Student: The target is an HNH endonuclease, and the binder is a nanobody.

Target sequence: MKEDKAGKGAVRWADVIEITAVNLANKARATVASSNGQQVSRTVKNKDLRFAPADDFKKYIEALIKDQEGRCAITGIEMQHFGREDDPQLLCSLDRIDSDGHYEPGNLQIVCRFVNRWKSDTKDDEFRRLVALVRCAGDPG

Starting nanobody: QLQLVESGGGLVQAGGSMRLSCAASRNIKTLSMGWHRQAPGKQRELVAKIFHPLPDYADSVKGRFTISRDNTKNTVYLQMNSLKVEDTAVYYCAALDLLSLETYWGQGTQVTVSS

Structure prediction before any mutation:
Amino acid sequence: MKEDKAGKGAVRWADVIEITAVNLANKARATVASSNGQQVSRTVKNKDLRFAPADDFKKYIEALIKDQEGRCAITGIEMQHFGREDDPQLLCSLDRIDSDGHYEPGNLQIVCRFVNRWKSDTKDDEFRRLVALVRCAGDPG
Amino acid sequence: QLQLVESGGGLVQAGGSMRLSCAASRNIKTLSMGWHRQAPGKQRELVAKIFHPLPDYADSVKGRFTISRDNTKNTVYLQMNSLKVEDTAVYYCAALDLLSLETYWGQGTQVTVSS
Repeated sequence: MKEDKAGKGAVRWADVIEITAVNLANKARATVASSNGQQVSRTVKNKDLRFAPADDFKKYIEALIKDQEGRCAITGIEMQHFGREDDPQLLCSLDRIDSDGHYEPGNLQIVCRFVNRWKSDTKDDEFRRLVALVRCAGDPG
Repeated sequence: QLQLVESGGGLVQAGGSMRLSCAASRNIKTLSMGWHRQAPGKQRELVAKIFHPLPDYADSVKGRFTISRDNTKNTVYLQMNSLKVEDTAVYYCAALDLLSLETYWGQGTQVTVSS
């Protein structure tokens, strides 16, 4: 049950997710705005935000977080949320599955901030293969 | 409107394998797809789900079942290995459209595991 935290001034889970989704949407909009102005490097390409109406983007991010049950899409680590984190590396971060693609349905996932930085422009399936190798090697047996 | 059609169910001996398929009537790229099951006298439970990134499994099937998707065929699969009598259930394909938040269900396929 996800209502509140038994009367201890609990914050509603839905509100936490919405705040995170707004934050991620705003960051993506900023990224799109900066990429469309210049061809500044070969790793930075024009990006597009393909959600209409604009509110659908935030709602889609909320749906992703809920569908992922709050866990990083690649590692399974429980993510933390803006305004409530004690480890900023575990904050939710919006990742384009194909980094050469746009912010659009089917090309987005939510990962931990540190995972997003690790992945960079590595192909999604290759990065997942590498994460799996790290997990197997690190099993304490 | 989205229609889901399951196939591949039937009778299998314990220790055996079976593969279920779920064909969708439209593109599944933007859908969270999964399998649920309902054994006699029990509540329907999630078995496995997949939306691009990480498959997620019920504890009771981890290591034995594998969910996969083929976006070009609009189809999701459930490979079931090392089957046990307690896996006997009606298996339902489900899809959640993350844009509309609508959930769609197939009609179910019976899986019976005999000892």

How does this design sit on the target?

Tutor: All the structures and binding outcomes here are computed, not measured. Numbering is sequential along each chain, with no antibody scheme.

In the binder's CDR1, Lys29 and Thr30 rest on target loop residues Gly106 and Pro105, and Ser32 hydrogen-bonds to the target's helical Asp67. In CDR2, Lys49 forms salt bridges with target Asp67 and Glu69, Phe51 meets target Leu64, His52 meets target Ile97, and Asp56 lies near target Glu69. In CDR3, Leu98 lies against target Tyr60, Ala63 and Asp67, and Leu99 against target Phe51, Tyr60 and Pro105.

Each trial is compared with the reference, meaning the best design so far.

Student: The first trial is F51L/P53Y. Binder Phe51 rests on target Leu64, while Pro53 only grazes target Ala73 and Arg128. Do these substitutions tend to improve or spoil binding?

Tutor: They tend to improve predicted binding, and this becomes the reference. Tyr53 lies against target Arg128, while Leu51 just brushes target Leu64 and Asp67. An aromatic ring against arginine could explain the gain, though neither substitution is tested alone.

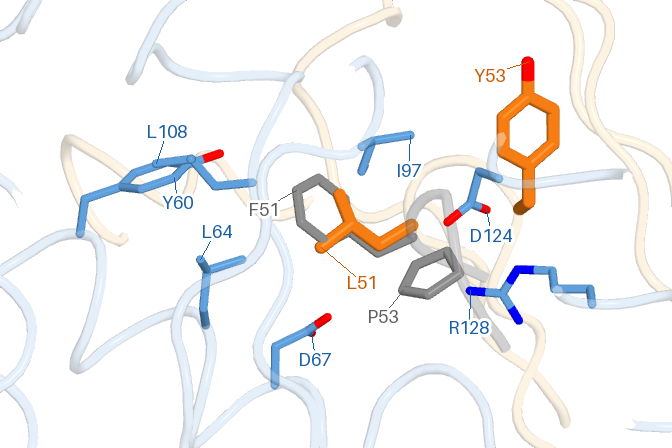
F51L/P53Y, with old side chains gray, new ones orange, and target residues, including Leu64 and Arg128, blue. Only one of the repeated predictions is pictured each time, with dashes for its possible hydrogen bonds; the discussion ignores those that don't recur across predictions.

Student: Binder Leu54 contacts target Gln68 and Ala73, and Leu101 skims target Ala63. Can you tell me whether L54I/L101N improves or worsens binding?

Tutor: It worsens predicted binding. Ile54 keeps target Ala73 but trades Gln68 for Arg128, and Asn101 finds no lasting partner. Either the altered branching or the lost hydrophobic surface may be responsible.

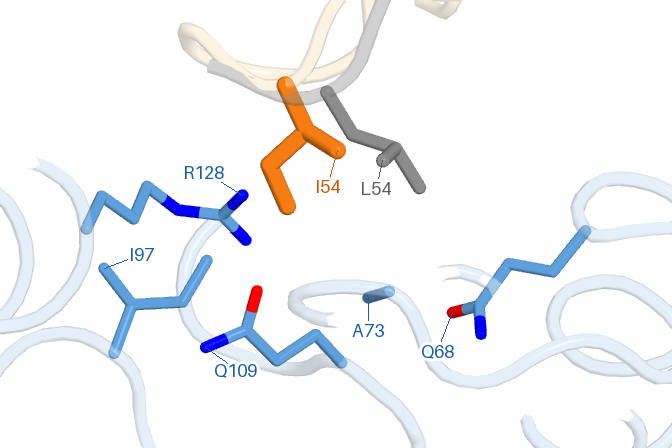
L54I beside target Gln68, Ala73 and Arg128.

Student: I'm deciding whether to order T30S/L96I. Binder Thr30 sits on target Pro105 and Gly106, and Leu96 hardly reaches target Asp67. Does the variant bind better or worse than the reference?

Tutor: Neither; it is predicted to be about the same, so the reference stays. Ser30 retains target Pro105, and Ile96 makes no stable contact. The lost contacts seem to matter little.

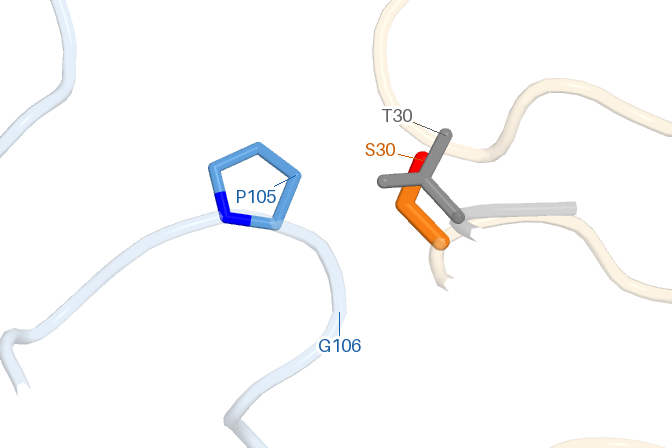
T30S beside target Pro105 and Gly106.

Student: Binder Ser32 hydrogen-bonds to target Asp67, and Leu51 brushes target Leu64 and Asp67. How would you characterise the impact of S32D/L51V on the bound state?

Tutor: The modelled bound state is greatly destabilised, with no reliable placement of the binder. Asp32 would put a negative charge against target Asp67, plausibly turning a hydrogen bond into repulsion. Val51 may also contribute.

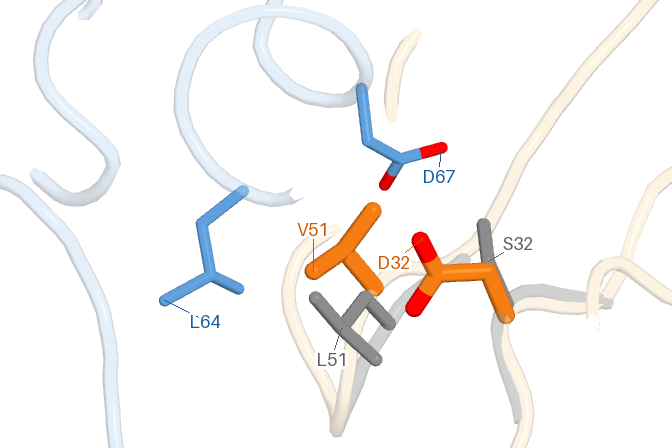
S32D/L51V overlaid on the reference pose, with target Leu64 and Asp67.

Student: L51V/L98P changes that same lightly engaged Leu51, plus Leu98, which covers target Tyr60, Ala63, Leu64 and Asp67. Is it a stronger binder than the reference?

Tutor: No, it is predicted to be far weaker, and its position is uncertain. Proline probably covers less of the helix and constrains CDR3. However, Val51 is shared with the previous trial and cannot be cleared.

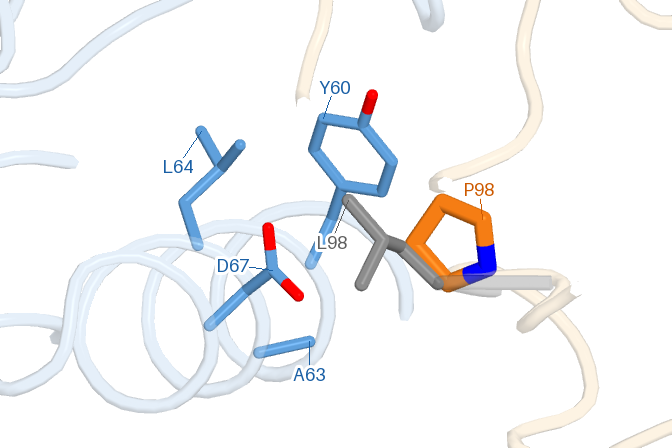
L98P overlaid on the reference pose, with target Tyr60, Ala63, Leu64 and Asp67.

Student: Binder Thr30 touches target Pro105 and Gly106, and Tyr53 leans on target Arg128. How would T30D/Y53T change the interaction?

Tutor: It would be expected to weaken it sharply. No dependable structure shows why, but Thr53 may be too short to replace the ring, and Asp30 may be costly to shield from water.

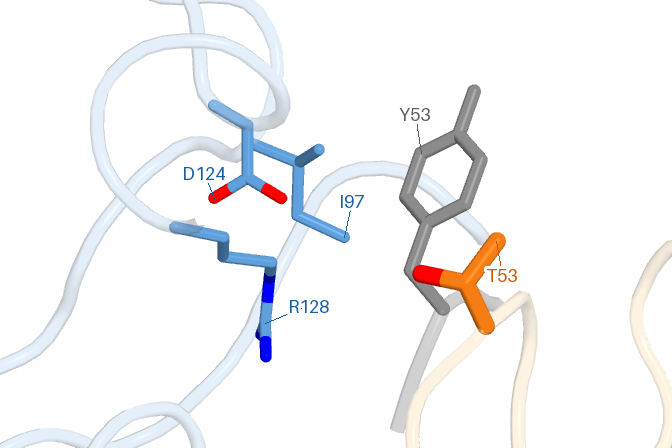
Y53T with target Ile97, Asp124 and Arg128.

Student: H52T/Y53D replaces that tyrosine along with binder His52, which meets target Ile97 and Gly106. Does it tend to improve or spoil binding?

Tutor: It tends to spoil predicted binding severely, leaving no trustworthy arrangement. Removing both rings probably sacrifices packing. Asp53 might seem suited to target Arg128, but the target's acidic Asp124 is also nearby.

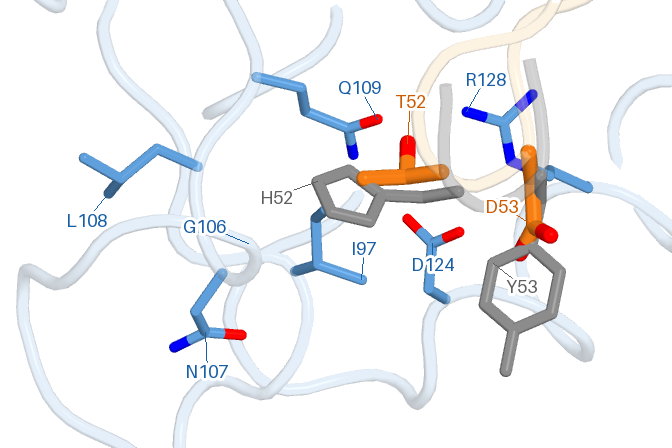
H52T/Y53D with target Ile97, Gly106, Asp124 and Arg128.

Student: Binder Leu54 rests on target Gln68 and Ala73, and Leu98 on the target helix around Ala63. Does L54S/L98F improve or worsen binding?

Tutor: It greatly worsens predicted binding, and the new contacts cannot be read with confidence. Serine may give up useful hydrophobic contact, while phenylalanine may fit the helix poorly.

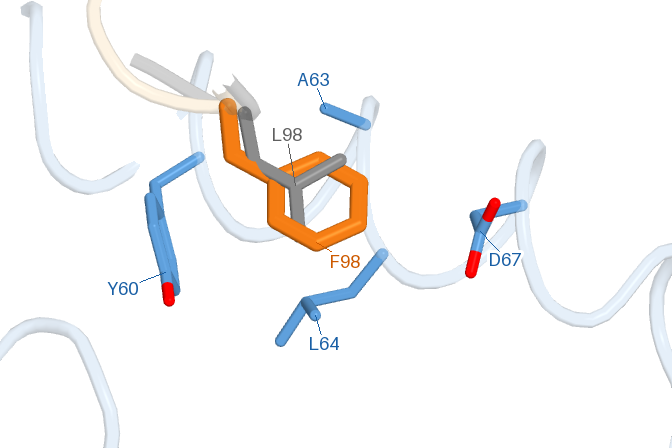
L98F with target Tyr60, Ala63, Leu64 and Asp67.

Student: I'm considering ordering L54F/L96I, which changes the same Leu54 and the Leu96 that grazes target Asp67. Does it bind better or worse?

Tutor: Neither; computed binding is about the same, and neither substitution is kept. Phe54 contacts target Ala73 but not Gln68, and Ile96 still grazes target Asp67. Position 54 apparently tolerates a larger hydrophobic group.

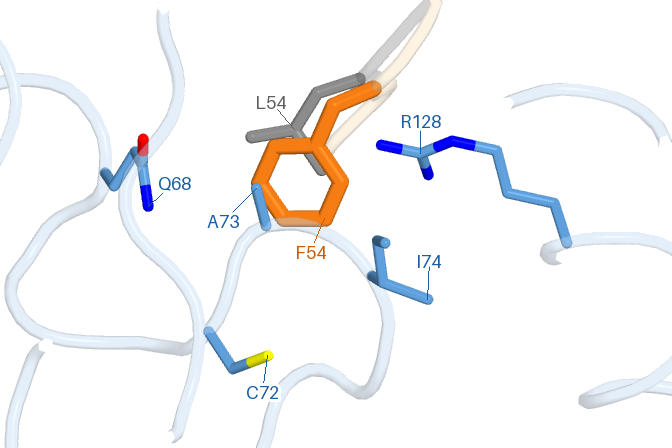
L54F near target Gln68, Ala73 and Arg128.

Student: Binder Thr30 sits on target Pro105 and Gly106. Asp56 forms a salt bridge with target Arg71 but lies near the target's negative Glu69. What is the impact of T30Q/D56N on the bound state?

Tutor: The modelled bound state is stabilised, and both substitutions join the reference. Gln30 keeps the loop contacts and hydrogen-bonds to the backbone of target Pro105. Asn56 rests on target Glu69, and both it and the binder's Pro55 backbone hydrogen-bond to target Arg71. Glutamine's longer reach, relief of charge repulsion, or both may explain the gain.

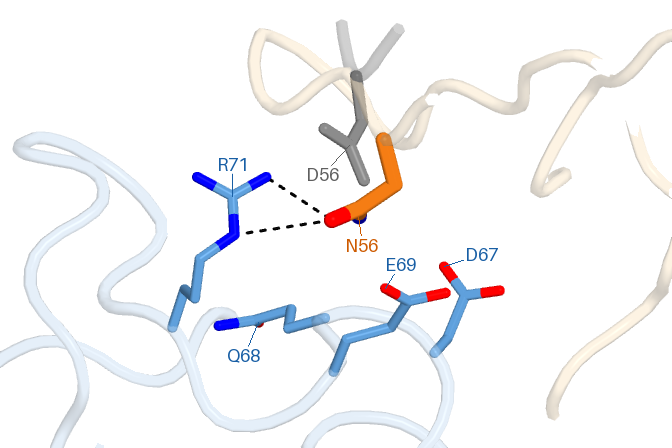
D56N beside target Glu69 and Arg71.

Student: Binder Tyr53 lies on target Arg128, and Leu98 on target Tyr60, Ala63 and Asp67. Is Y53I/L98P a stronger binder than the new reference?

Tutor: No, it is predicted to be much weaker, with no settled binding mode. Pro98 now accompanies a large loss with a different partner, which casts suspicion on it, though losing the tyrosine may also hurt.

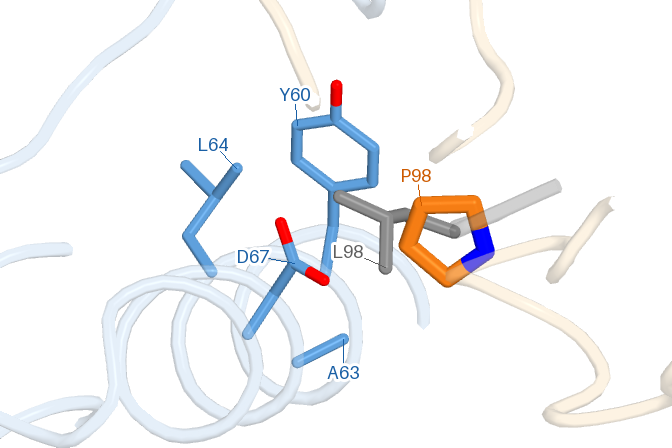
L98P with target Tyr60, Ala63, Leu64 and Asp67.

Student: The binder's Pro55 backbone and Asn56 both bond to target Arg71, and Asn56 also touches target Glu69. How would P55V/N56Y change the interaction?

Tutor: It would greatly weaken the predicted interaction. Tyr56 stays against target Glu69, Val55 has no persistent contact, and both hydrogen bonds disappear. Losing proline's rigidity or adding tyrosine's bulk may also unsettle CDR2.

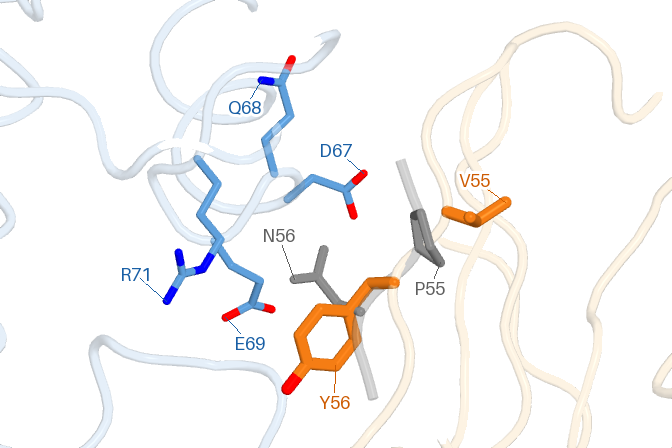
P55V/N56Y beside target Glu69 and Arg71.

Student: Binder Leu51 skims target Leu64 and Asp67, while Tyr53 contacts target Arg128. Does L51N/Y53W tend to improve or spoil binding?

Tutor: It tends to spoil predicted binding. Yet Trp53 keeps target Arg128 and hydrogen-bonds to target Asp124, while Asn51 settles against target Asp67. These contacts do not explain the loss.

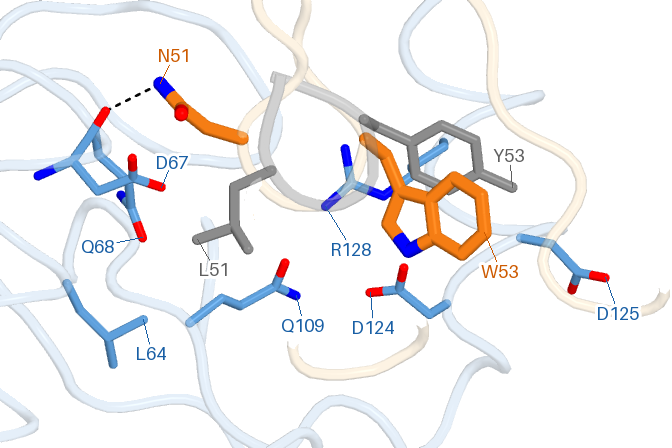
L51N/Y53W with target Leu64, Asp67, Asp124 and Arg128.

Student: Y53R/N56I replaces the binder's tyrosine on target Arg128 and its asparagine at target Glu69 and Arg71. Can you tell me whether it improves or worsens binding?

Tutor: It improves predicted binding and becomes the reference. Arg53 forms a salt bridge with target Asp125 and lies against target Arg128 despite their like charges. Ile56 rests on target Gln68 and Glu69. The hydrogen bonds to target Arg71 are gone, including Pro55's, so they appear dispensable when the new salt bridge and packing are present.

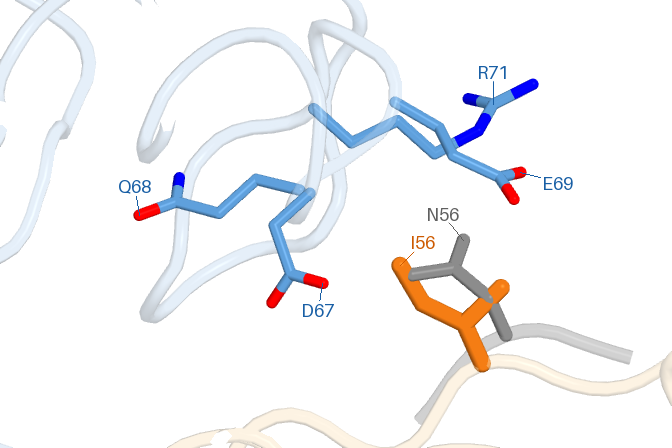
N56I beside target Gln68, Glu69 and Arg71.

Student: Binder Leu54 meets target Gln68 and Ala73, and Leu98 covers target Tyr60, Ala63, Leu64 and Asp67. If I order L54Q/L98F, should I expect better or worse binding?

Tutor: Worse; predicted binding drops steeply. Gln54 retains only target Ala73, while Phe98 touches the same residues as leucine. The contacts hardly account for so large a loss, though polarity at 54 or the ring's shape at 98 might.

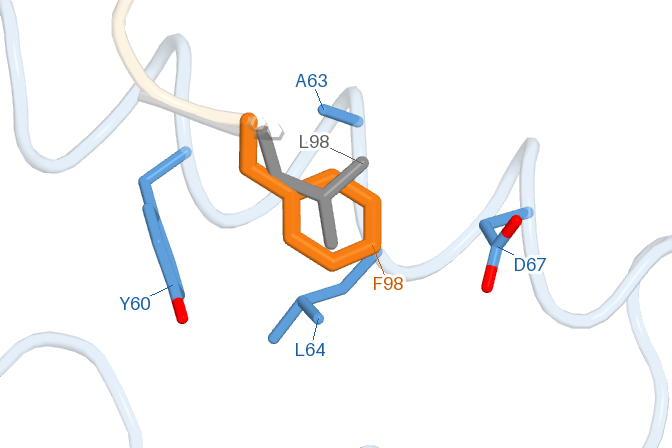
L98F against target Tyr60, Ala63, Leu64 and Asp67.

Student: Binder Lys49 pairs with target Asp67 and Glu69 and bonds to the Asp67 backbone. Arg53 engages target Asp125 and Arg128. How would you characterise the impact of K49S/R53S?

Tutor: The computed bound state is heavily destabilised, and no convincing pose emerges. Serine lacks both reach and charge, so the salt bridges to both acidic patches are presumably lost. Their separate importance is unknown.

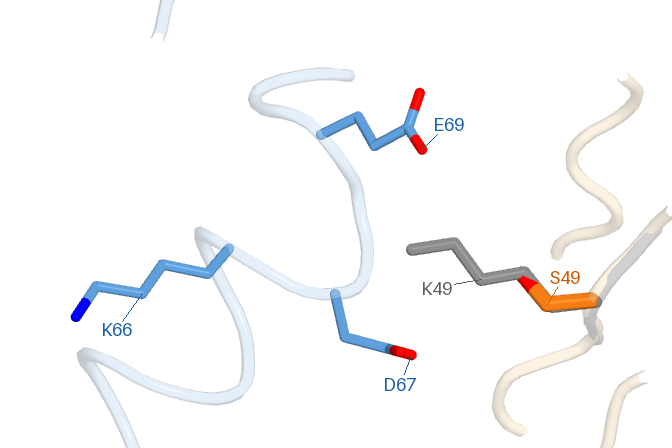
K49S overlaid on the reference pose, with target Lys66, Asp67 and Glu69.

Student: Binder Gln30 bonds to target Pro105 and touches target Gly106, while Leu98 occupies its helical patch. Is Q30L/L98F a stronger binder than the reference?

Tutor: No, it is predicted to be far weaker. Leu30 loses the hydrogen bond and only grazes the loop. Phe98 keeps the helix contacts, but binder Leu99 loses target Phe51 and Tyr60. The ring may displace its neighbour, although Leu30 could share the blame.

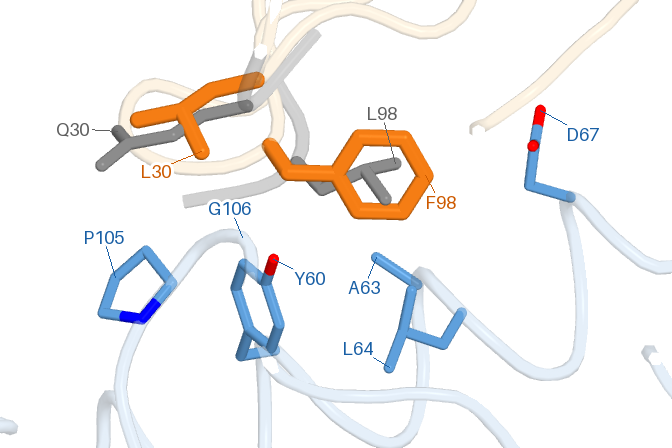
Q30L/L98F with target Tyr60, Asp67, Pro105 and Gly106.

Student: Which design is best overall?

Tutor: The one carrying T30Q/F51L/P53R/D56I. It is predicted to bind far better than the start, with a confidently modelled interface.

Final sequence: QLQLVESGGGLVQAGGSMRLSCAASRNIKQLSMGWHRQAPGKQRELVAKILHRLPIYADSVKGRFTISRDNTKNTVYLQMNSLKVEDTAVYYCAALDLLSLETYWGQGTQVTVSS

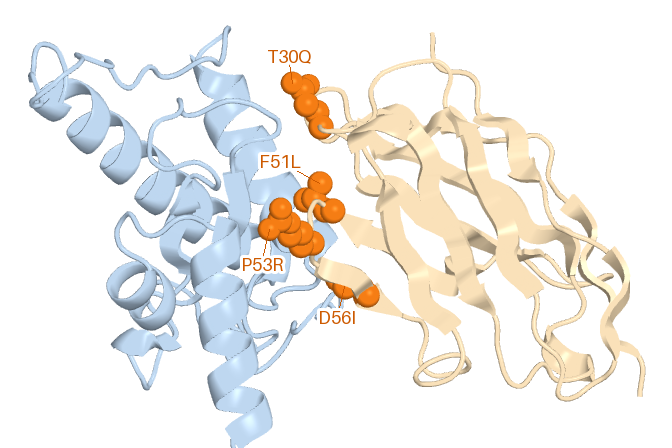
The final complex, with the target pale blue, the binder pale orange, and side chains that differ from the start as orange spheres.

Student: What does this target want from a binder?

Tutor: The predictions favor long, positive side chains facing its acidic patches: binder Lys49 at target Asp67 and Glu69, and Arg53 at target Asp125. Tyrosine also serves at 53, against target Arg128. They favor neutral hydrogen-bond donors too, with small Ser32 beside target Asp67 and longer Gln30 reaching the target's Pro105 backbone.

For packing, they favor binder Leu98 and Leu99 around target Tyr60, His52 on target Ile97, leucine or phenylalanine at 54, and uncharged isoleucine or asparagine at 56, beside target Glu69.

They disfavor acidic residues at binder positions 30, 32 and 53, short side chains at 49 and 52 to 54, valine or asparagine at 51, polar residues at 54, and Val55 with Tyr56. Because the substitutions come in pairs, these preferences are inferences. The most repeated warning is at position 98, where every variant with proline or phenylalanine in place of leucine is predicted to bind far worse.